An arginine, long and positively charged, sits in a helix at the site considered here on a CopC domain-containing protein from Stenotrophomonas. The binder is a nanobody, numbered sequentially along its chain. All structures and binding outcomes in this document come from computation, not measurement.

Target sequence: MSHSLFRPASLAVLMFGLAAAPWALAHPSLVRSSPAAGATVAPANQIELQFSERVLPRATRIELRMAHGRLQMAIPTASQQVSADGHTLRAGFEAPLSAGEYHLQWRAVGQDSHPITGDYRFTVK

Starting nanobody: DVQLQESGGGLVQAGGSLRLSCAASGSIDSFIIVGWWRQAPGKEREFVARIIIGSETGLADSVKGRFTISIDSAENTLALQMNRLKPEDTAVYYCFAVLSRRYWGQGTQVTVSS

Predicted starting complex, target first:
Amino acid sequence: MSHSLFRPASLAVLMFGLAAAPWALAHPSLVRSSPAAGATVAPANQIELQFSERVLPRATRIELRMAHGRLQMAIPTASQQVSADGHTLRAGFEAPLSAGEYHLQWRAVGQDSHPITGDYRFTVK
Amino acid sequence: DVQLQESGGGLVQAGGSLRLSCAASGSIDSFIIVGWWRQAPGKEREFVARIIIGSETGLADSVKGRFTISIDSAENTLALQMNRLKPEDTAVYYCFAVLSRRYWGQGTQVTVSS
């Protein structure tokens, strides 16, 4: 079993030496999304994720899958771009999402190169 | 687990050059980000350079034009070429890599004498 010891306990220690830089102690978290987690929405051709702090553009991405029977089908994006202020990832699709149940997995990477992941589900009707 | 090992540090006169290398236990191309940070005595660790794999490189303003970061895929190593070194470049240099978390090497000392 690989040890998931916090080798950058130095990072946490480095950042926690003083409370003078609270931004150095925070990791990006998902603040809101469109569609929202657990929502049922009309078809749209864009997904937005808003993060609590700036994220690195090319290192922050999503993967979207749709339930099709017992299978999960990957849904390719036409684009994924982070907004100029660094807080919003927008994923575009060539056509509105079909009706179905979706599972979105995301990875965000902060300015200190710290990665964090999450996921949520939504429904299109 | 990911292991990173730096090499190539040492003592050099101001104006000189050094090349640092970092060997990884897994394929370097499988990471999200690889790069270098440094820590001078009494200071916090600071960003030097990174490669977002498959995308772009980034360098700290203090080293632009002097340092170059690269990957040698055949040797599976990350390199930092440091030219026109200054005494303020004196620090322990850490290789880092990002996958599910950040991984760090043990560091290599670079000392630039005036």

That arginine is the target's R58, with A59 beside it in the helix. L56, Q111 and D112 lie in the target's loops, and R107, S113, H114, P115 and T117 in its strands. Every edit is made to the nanobody's template, the best design so far, which is initially the starting sequence.

Is the variant with I33Q and R102S worse at binding than the template? Yes, it is predicted to be far worse, with no reliable pose. In CDR3, R102 makes a salt bridge and a backbone hydrogen bond to the target's D112 and rests against S113 and H114. Serine probably lacks the reach for this, though making CDR1's lightly engaged I33 polar may also hurt.

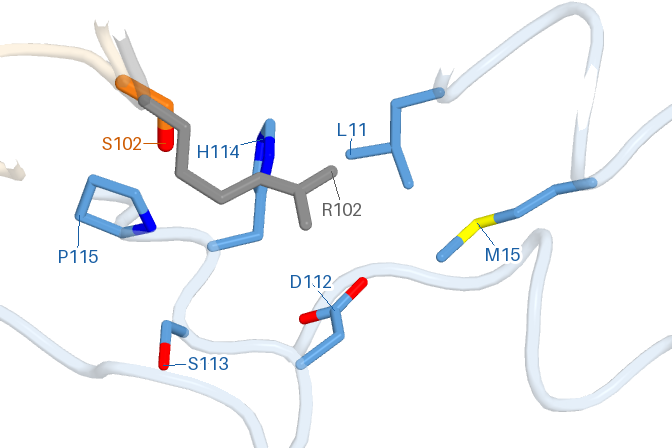
R102S laid onto the template's pose near the target's D112, S113 and H114, with the old side chain gray, the new one orange and target residues blue. Dashes in these pictures mark polar contacts in a single prediction; a bond that most other predictions lack is treated as absent in the text.

Do I32A and R101A help or harm binding? They harm it severely in the prediction, leaving no dependable pose. CDR1's I32 packs against the target's A59 and R107, whereas CDR3's R101 only grazes P115. Losing isoleucine's nonpolar bulk is the likelier cause.

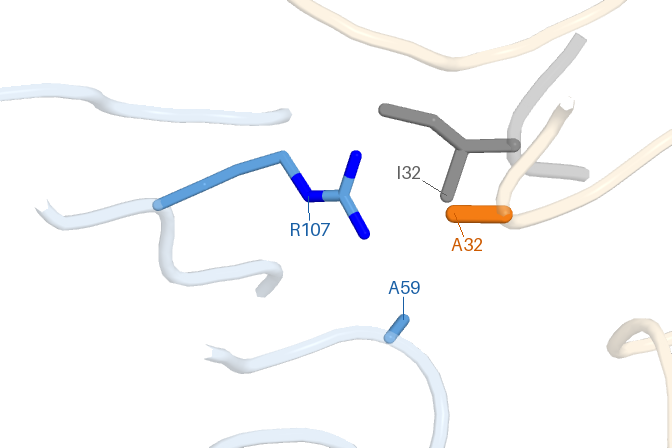
I32A with the target's A59 and R107.

If I32L, I53L and R101T were the only differences from the template, would binding stay the same? Yes, roughly, by prediction, and the template stands. Leucine at 32 keeps the contacts with the target's A59 and R107, and L53 in CDR2 adds packing on R58. However, the pose shifts, and the binder's S55 and V98 stop packing on R58 and S113 respectively, perhaps cancelling the gain.

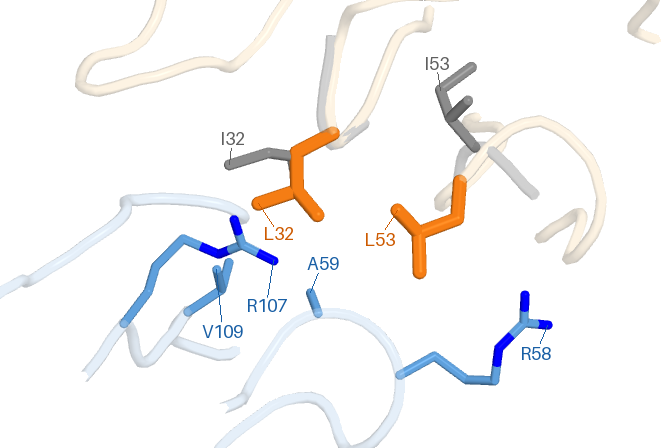
I32L and I53L with the target's R58, A59 and R107.

Which binds more strongly, the template or the variant with E56D and R102T? The template, by a wide predicted margin; the variant has no trustworthy pose. CDR2's E56 merely brushes the target's R58, so suspicion falls mainly on shortening R102, with its hold on the target's D112, S113 and H114.

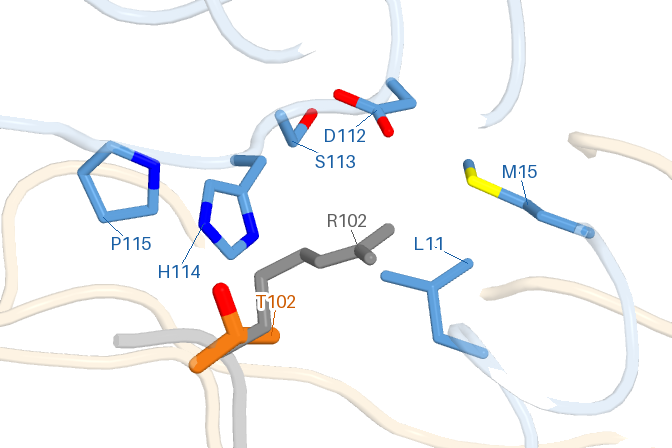
R102T laid onto the template's pose near the target's D112, S113 and H114.

Are I52K, S55K and V98T likely to strengthen binding? No, they are expected to weaken it greatly, and no convincing pose emerges. In CDR2, I52 lies near the target's R58 and S55 hydrogen-bonds to it, so lysines here plausibly repel the arginine. The effect of changing CDR3's V98, which packs on the target's S113 and P115, cannot be separated out.

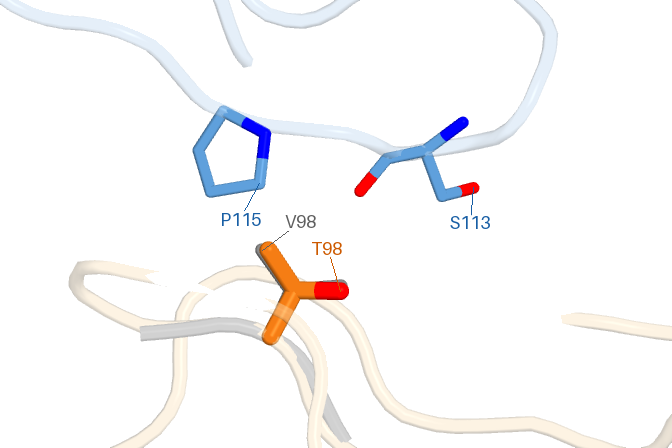
V98T laid onto the template's pose near the target's S113 and P115.

Do I32S and L99F make a better or a worse binder? A much worse one, as modelled, without a settled pose. Small, polar serine seems ill suited to replace I32 against the target's A59 and R107. CDR3's L99 hardly meets the target's P115, although a bulky ring there could contribute to the loss.

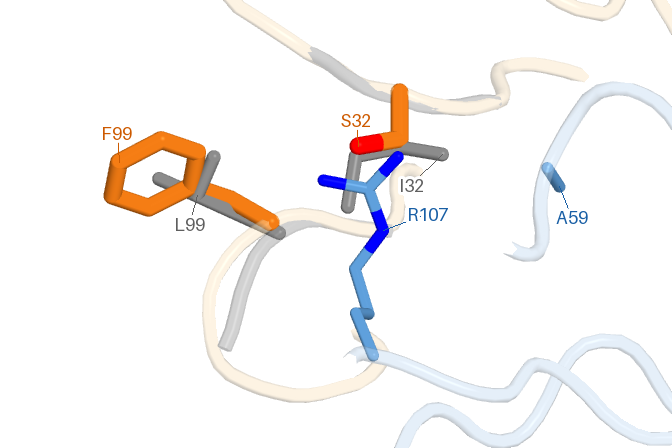
I32S and L99F laid onto the template's pose near the target's A59 and R107.

Is the variant with G58D and V98T worse at binding than the template? No, it is predicted to be better, and it becomes the template. Threonine has valine's branched shape plus a hydroxyl: T98 keeps the packing on the target's P115 and now hydrogen-bonds to the backbone of S113. The binder's R50 also gains a hydrogen bond to S113, and its R102 packs on D112. Position 58 in CDR2 makes no lasting contact before or after, so T98 is the likelier contributor, which casts the earlier lysines in further doubt.

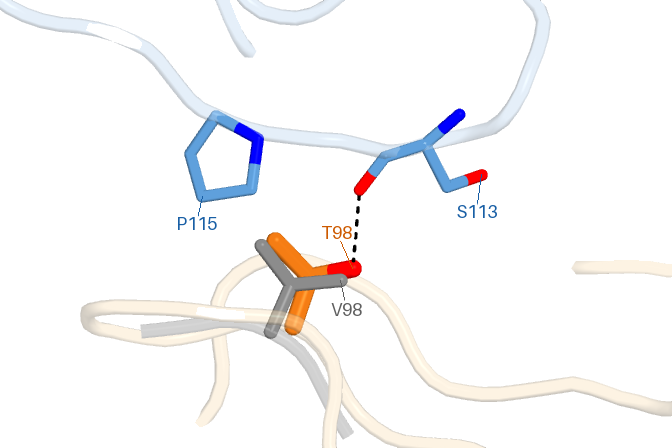
V98T with the target's S113 and P115.

Do R50M and R102E help or harm binding? The prediction is serious harm, with no credible pose. CDR2's R50 packs on the target's L56 and hydrogen-bonds to S113 and the Q111 backbone, bonds that methionine's side chain cannot replace. Glutamate at 102 would also bring a negative charge close to the target's D112. Either could account for the loss.

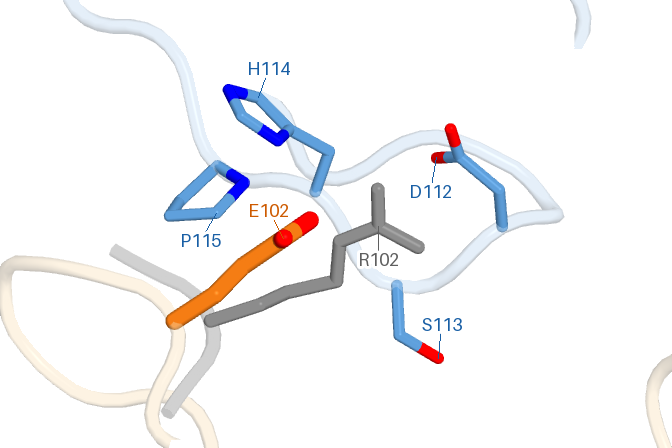
R102E laid onto the template's pose near the target's D112, S113 and H114.

With I53G, S55D and L99G as the only differences, would binding stay the same? No, it is predicted to increase, and these edits enter the template. S55 by now has little contact with the target's R58, but D55 forms a salt bridge with it. G53 and G99 only skim the target's R58 and P115, and the binder's R102 stops packing on D112. The new charge pairing is the clearest explanation, though the glycines may help the loops adjust.

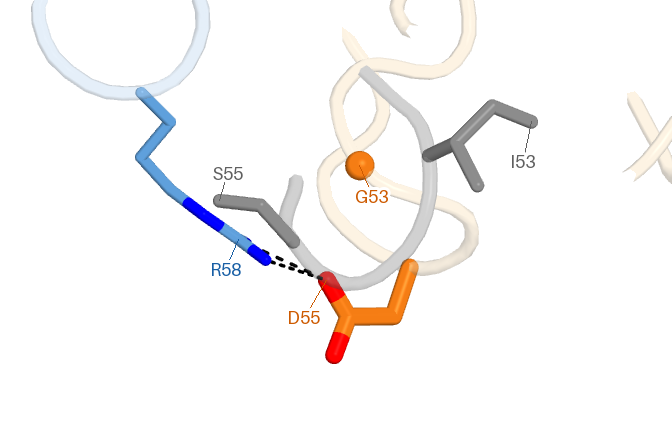
S55D and I53G with the target's R58, the old binder laid onto the new pose.

Which binds more strongly, the template or the variant with I33F and R101T? The template appears far stronger in the model, which cannot place the variant reliably. I33 now packs between the target's A59 and S113, where phenylalanine may be too large. R101T already appeared in a variant that held its own, making it the lesser suspect.

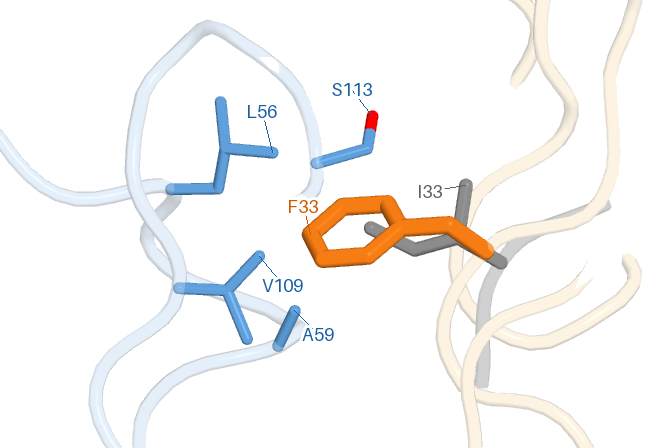
I33F laid onto the template's pose near the target's A59 and S113.

Are I33V, D55N and R101Y likely to strengthen binding? No, the prediction is weaker binding. The shorter V33 keeps the target's S113 but loses A59, and neutral N55 trades the salt bridge with R58 for a hydrogen bond. The binder's E56 also stops packing on R58, while its I52 gains L56. Y101 stays marginal, so lost charge and reduced packing are the plausible costs.

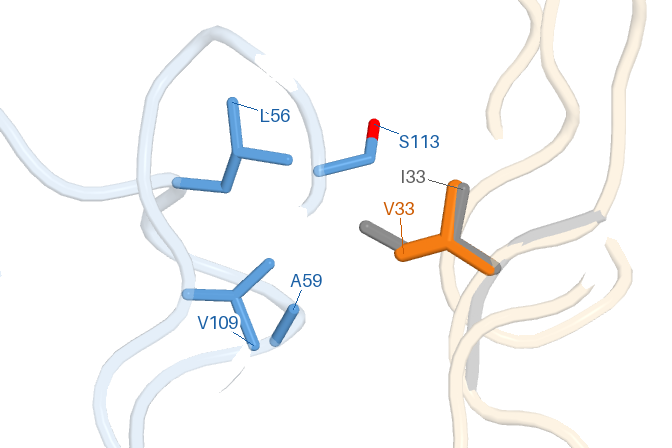
I33V with the target's A59 and S113, the old binder laid onto the new pose.

Do I32R, I33V and S100Q make a better or a worse binder? A far worse one, computationally, with no clear pose. Arginine at 32 would put a positive charge beside the target's R107, where isoleucine packs. That seems the main problem, since V33 has allowed a pose before and CDR3's S100 scarcely reaches the target's P115.

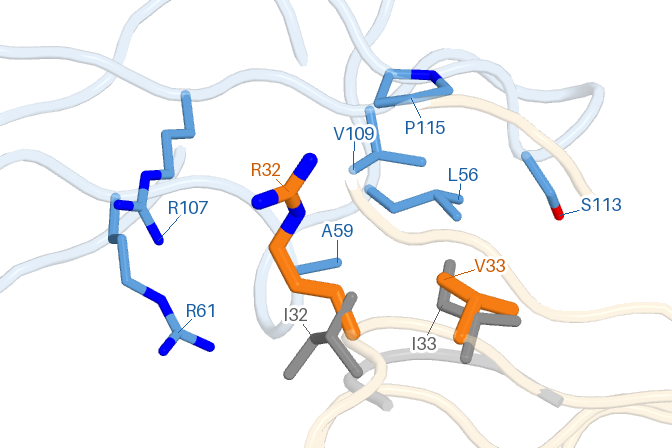
I32R and I33V with the target's A59, R107 and S113.

Is the variant with I52P and S100T worse at binding than the template? Yes, far worse by prediction. I52 packs on the target's R58, whereas P52 only grazes it, and the binder's D55 and E56 lose their salt bridges to that arginine. Proline's constrained backbone may distort CDR2. T100, like the serine it replaces, remains at the fringe of the target's P115.

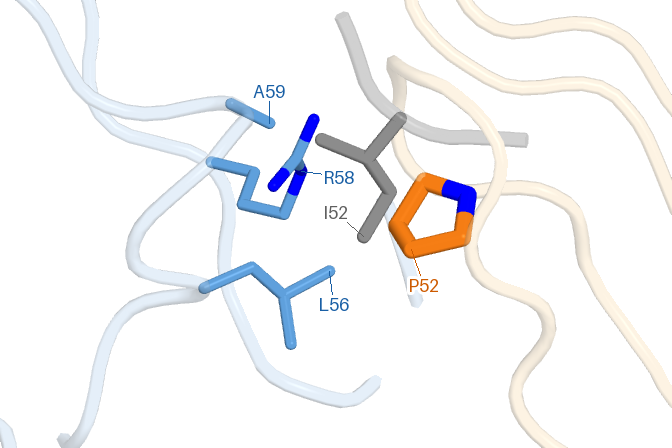
I52P with the target's L56, R58 and A59.

Do I33D and E56Q help or harm binding? They are expected to harm it badly, and the pose becomes uncertain. Aspartate puts a charge where I33 packs on the target's A59 and S113, while glutamine removes the charge that pairs the binder's E56 with the target's R58. Both are plausible causes.

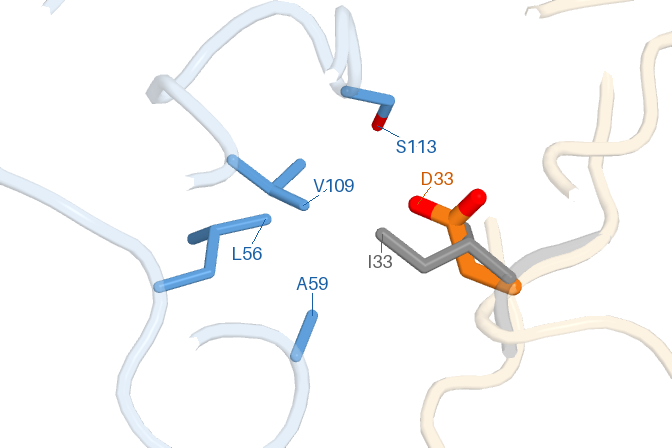
I33D laid onto the template's pose near the target's A59 and S113.

If only S100D and R101L were changed, would binding stay the same? No, the model has it increasing, and this variant becomes the template. Where serine contributed little, D100 forms a salt bridge with the target's R107 and packs on T117. L101 stays peripheral. The binder's R102 gives up its salt bridge with D112 but gains a hydrogen bond to H114 and packing on P115. Pairing an acid with another target arginine probably drives the gain.

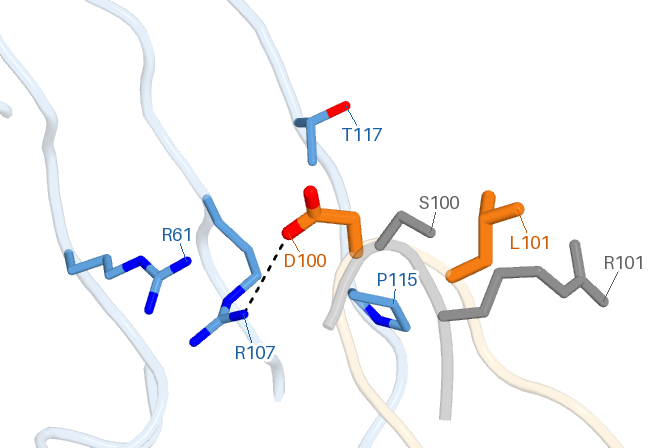
S100D and R101L with the target's R107, P115 and T117.

Which binds more strongly, the template or the variant with D55G and L101F? The template, by a large computed margin. Glycine abandons D55's salt bridge to the target's R58, while F101 barely meets P115. The binder's D100 also loses R107, and its R102 trades the H114 hydrogen bond and P115 packing for its old D112 salt bridge. New packing by the binder's I52 on R58 apparently cannot make up for these losses.

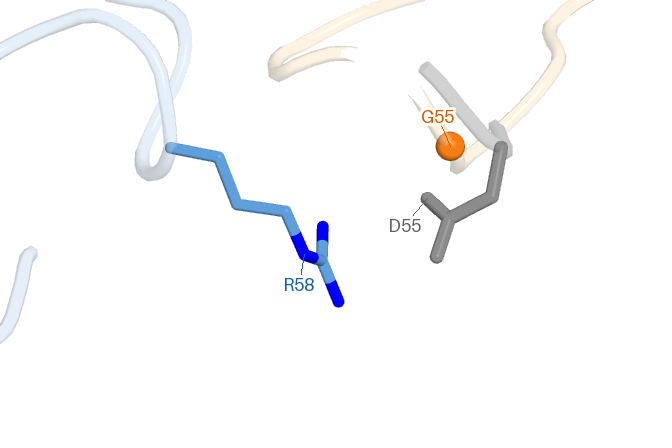
D55G with the target's R58.

Are I33G and F96I likely to strengthen binding? No, a steep drop is predicted, with no secure pose. Glycine removes I33's packing on the target's A59 and S113, and isoleucine replaces the ring of CDR3's F96, which also rests on S113. Together they probably leave that serine poorly enclosed.

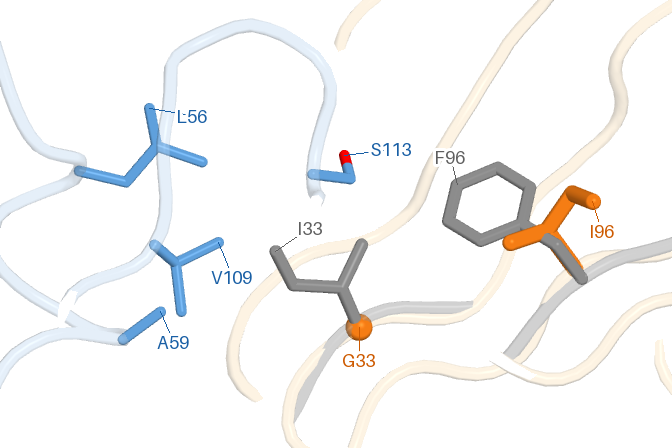
I33G and F96I laid onto the template's pose near the target's A59 and S113.

Do G53M and D100P make a better or a worse binder? A worse one, according to the prediction. M53 packs on the target's R58 in place of G53's backbone hydrogen bond. P100 loses aspartate's contacts with the target's R107 and T117, and the binder's R102 again shifts from H114 and P115 toward D112. The missing acid is a likely cost, though methionine may share the blame.

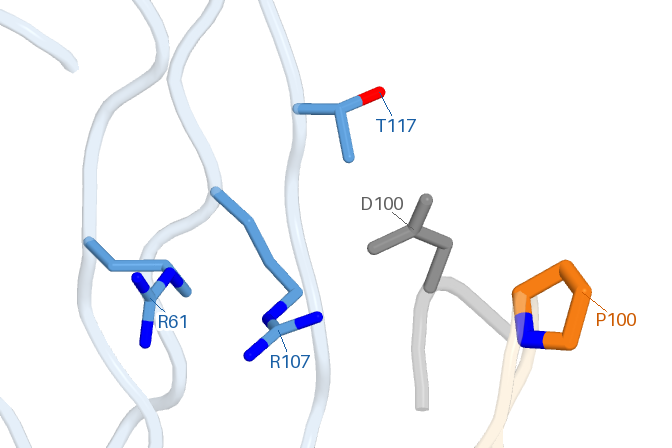
D100P with the target's R107 and T117.

Is the variant with D100Y, L101F and R102I worse at binding than the template? Yes, it is predicted to be worse. Y100 loses the salt bridge to the target's R107, and F101 adds little. I102 packs on the target's H114 and P115 but lacks arginine's hydrogen bonds to H114 and the D112 backbone. A pose survives here, suggesting that nonpolar packing can do part of R102's job.

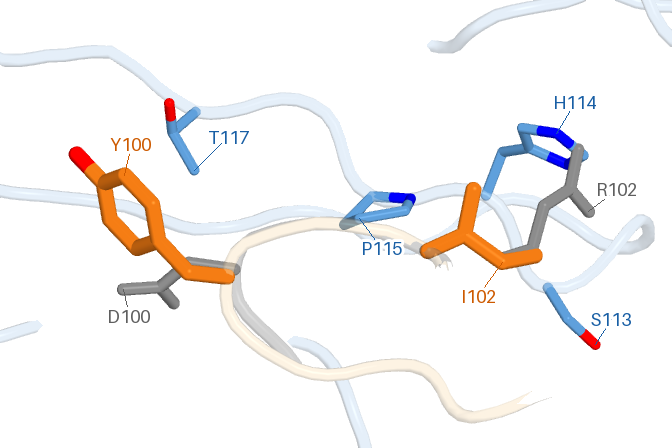
R102I and D100Y with the target's H114, P115 and T117, the old binder laid onto the new pose.

The best design overall carries I53G, S55D, G58D, V98T, L99G, S100D and R101L. It is predicted to bind far better than the starting nanobody, with moderate confidence in the modelled interface.

Final nanobody: DVQLQESGGGLVQAGGSLRLSCAASGSIDSFIIVGWWRQAPGKEREFVARIIGGDETDLADSVKGRFTISIDSAENTLALQMNRLKPEDTAVYYCFATGDLRYWGQGTQVTVSS

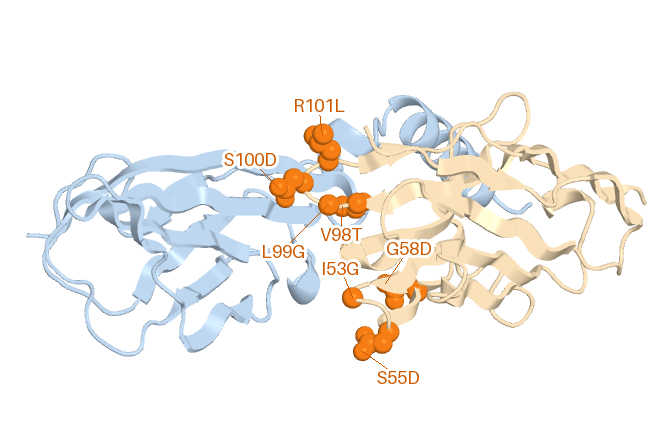
The whole final complex, with the target pale blue, the binder pale orange and side chains that differ from the start as orange spheres.

The predictions favor a binder that meets this target's arginines with acids: D55 and E56 for the target's R58, and D100 for its R107. They also favor medium-sized nonpolar side chains in CDR1, with isoleucine or possibly leucine at 32 and isoleucine at 33, against the target's A59 and its surroundings. Along the target's stretch from Q111 to P115, the preferred design supplies hydrogen bonds from R50, T98 and R102, and packing from F96 and the framework's untested W37.

Because edits came in groups, individual roles remain inferences. With that caution, the predictions argue against positive charges facing the target's R58 or R107, and against removing the acids that pair with them. On the binder, they disfavor small or charged residues at 32, tiny, polar or aromatic ones at 33, proline at 52, and short polar or acidic replacements for R102.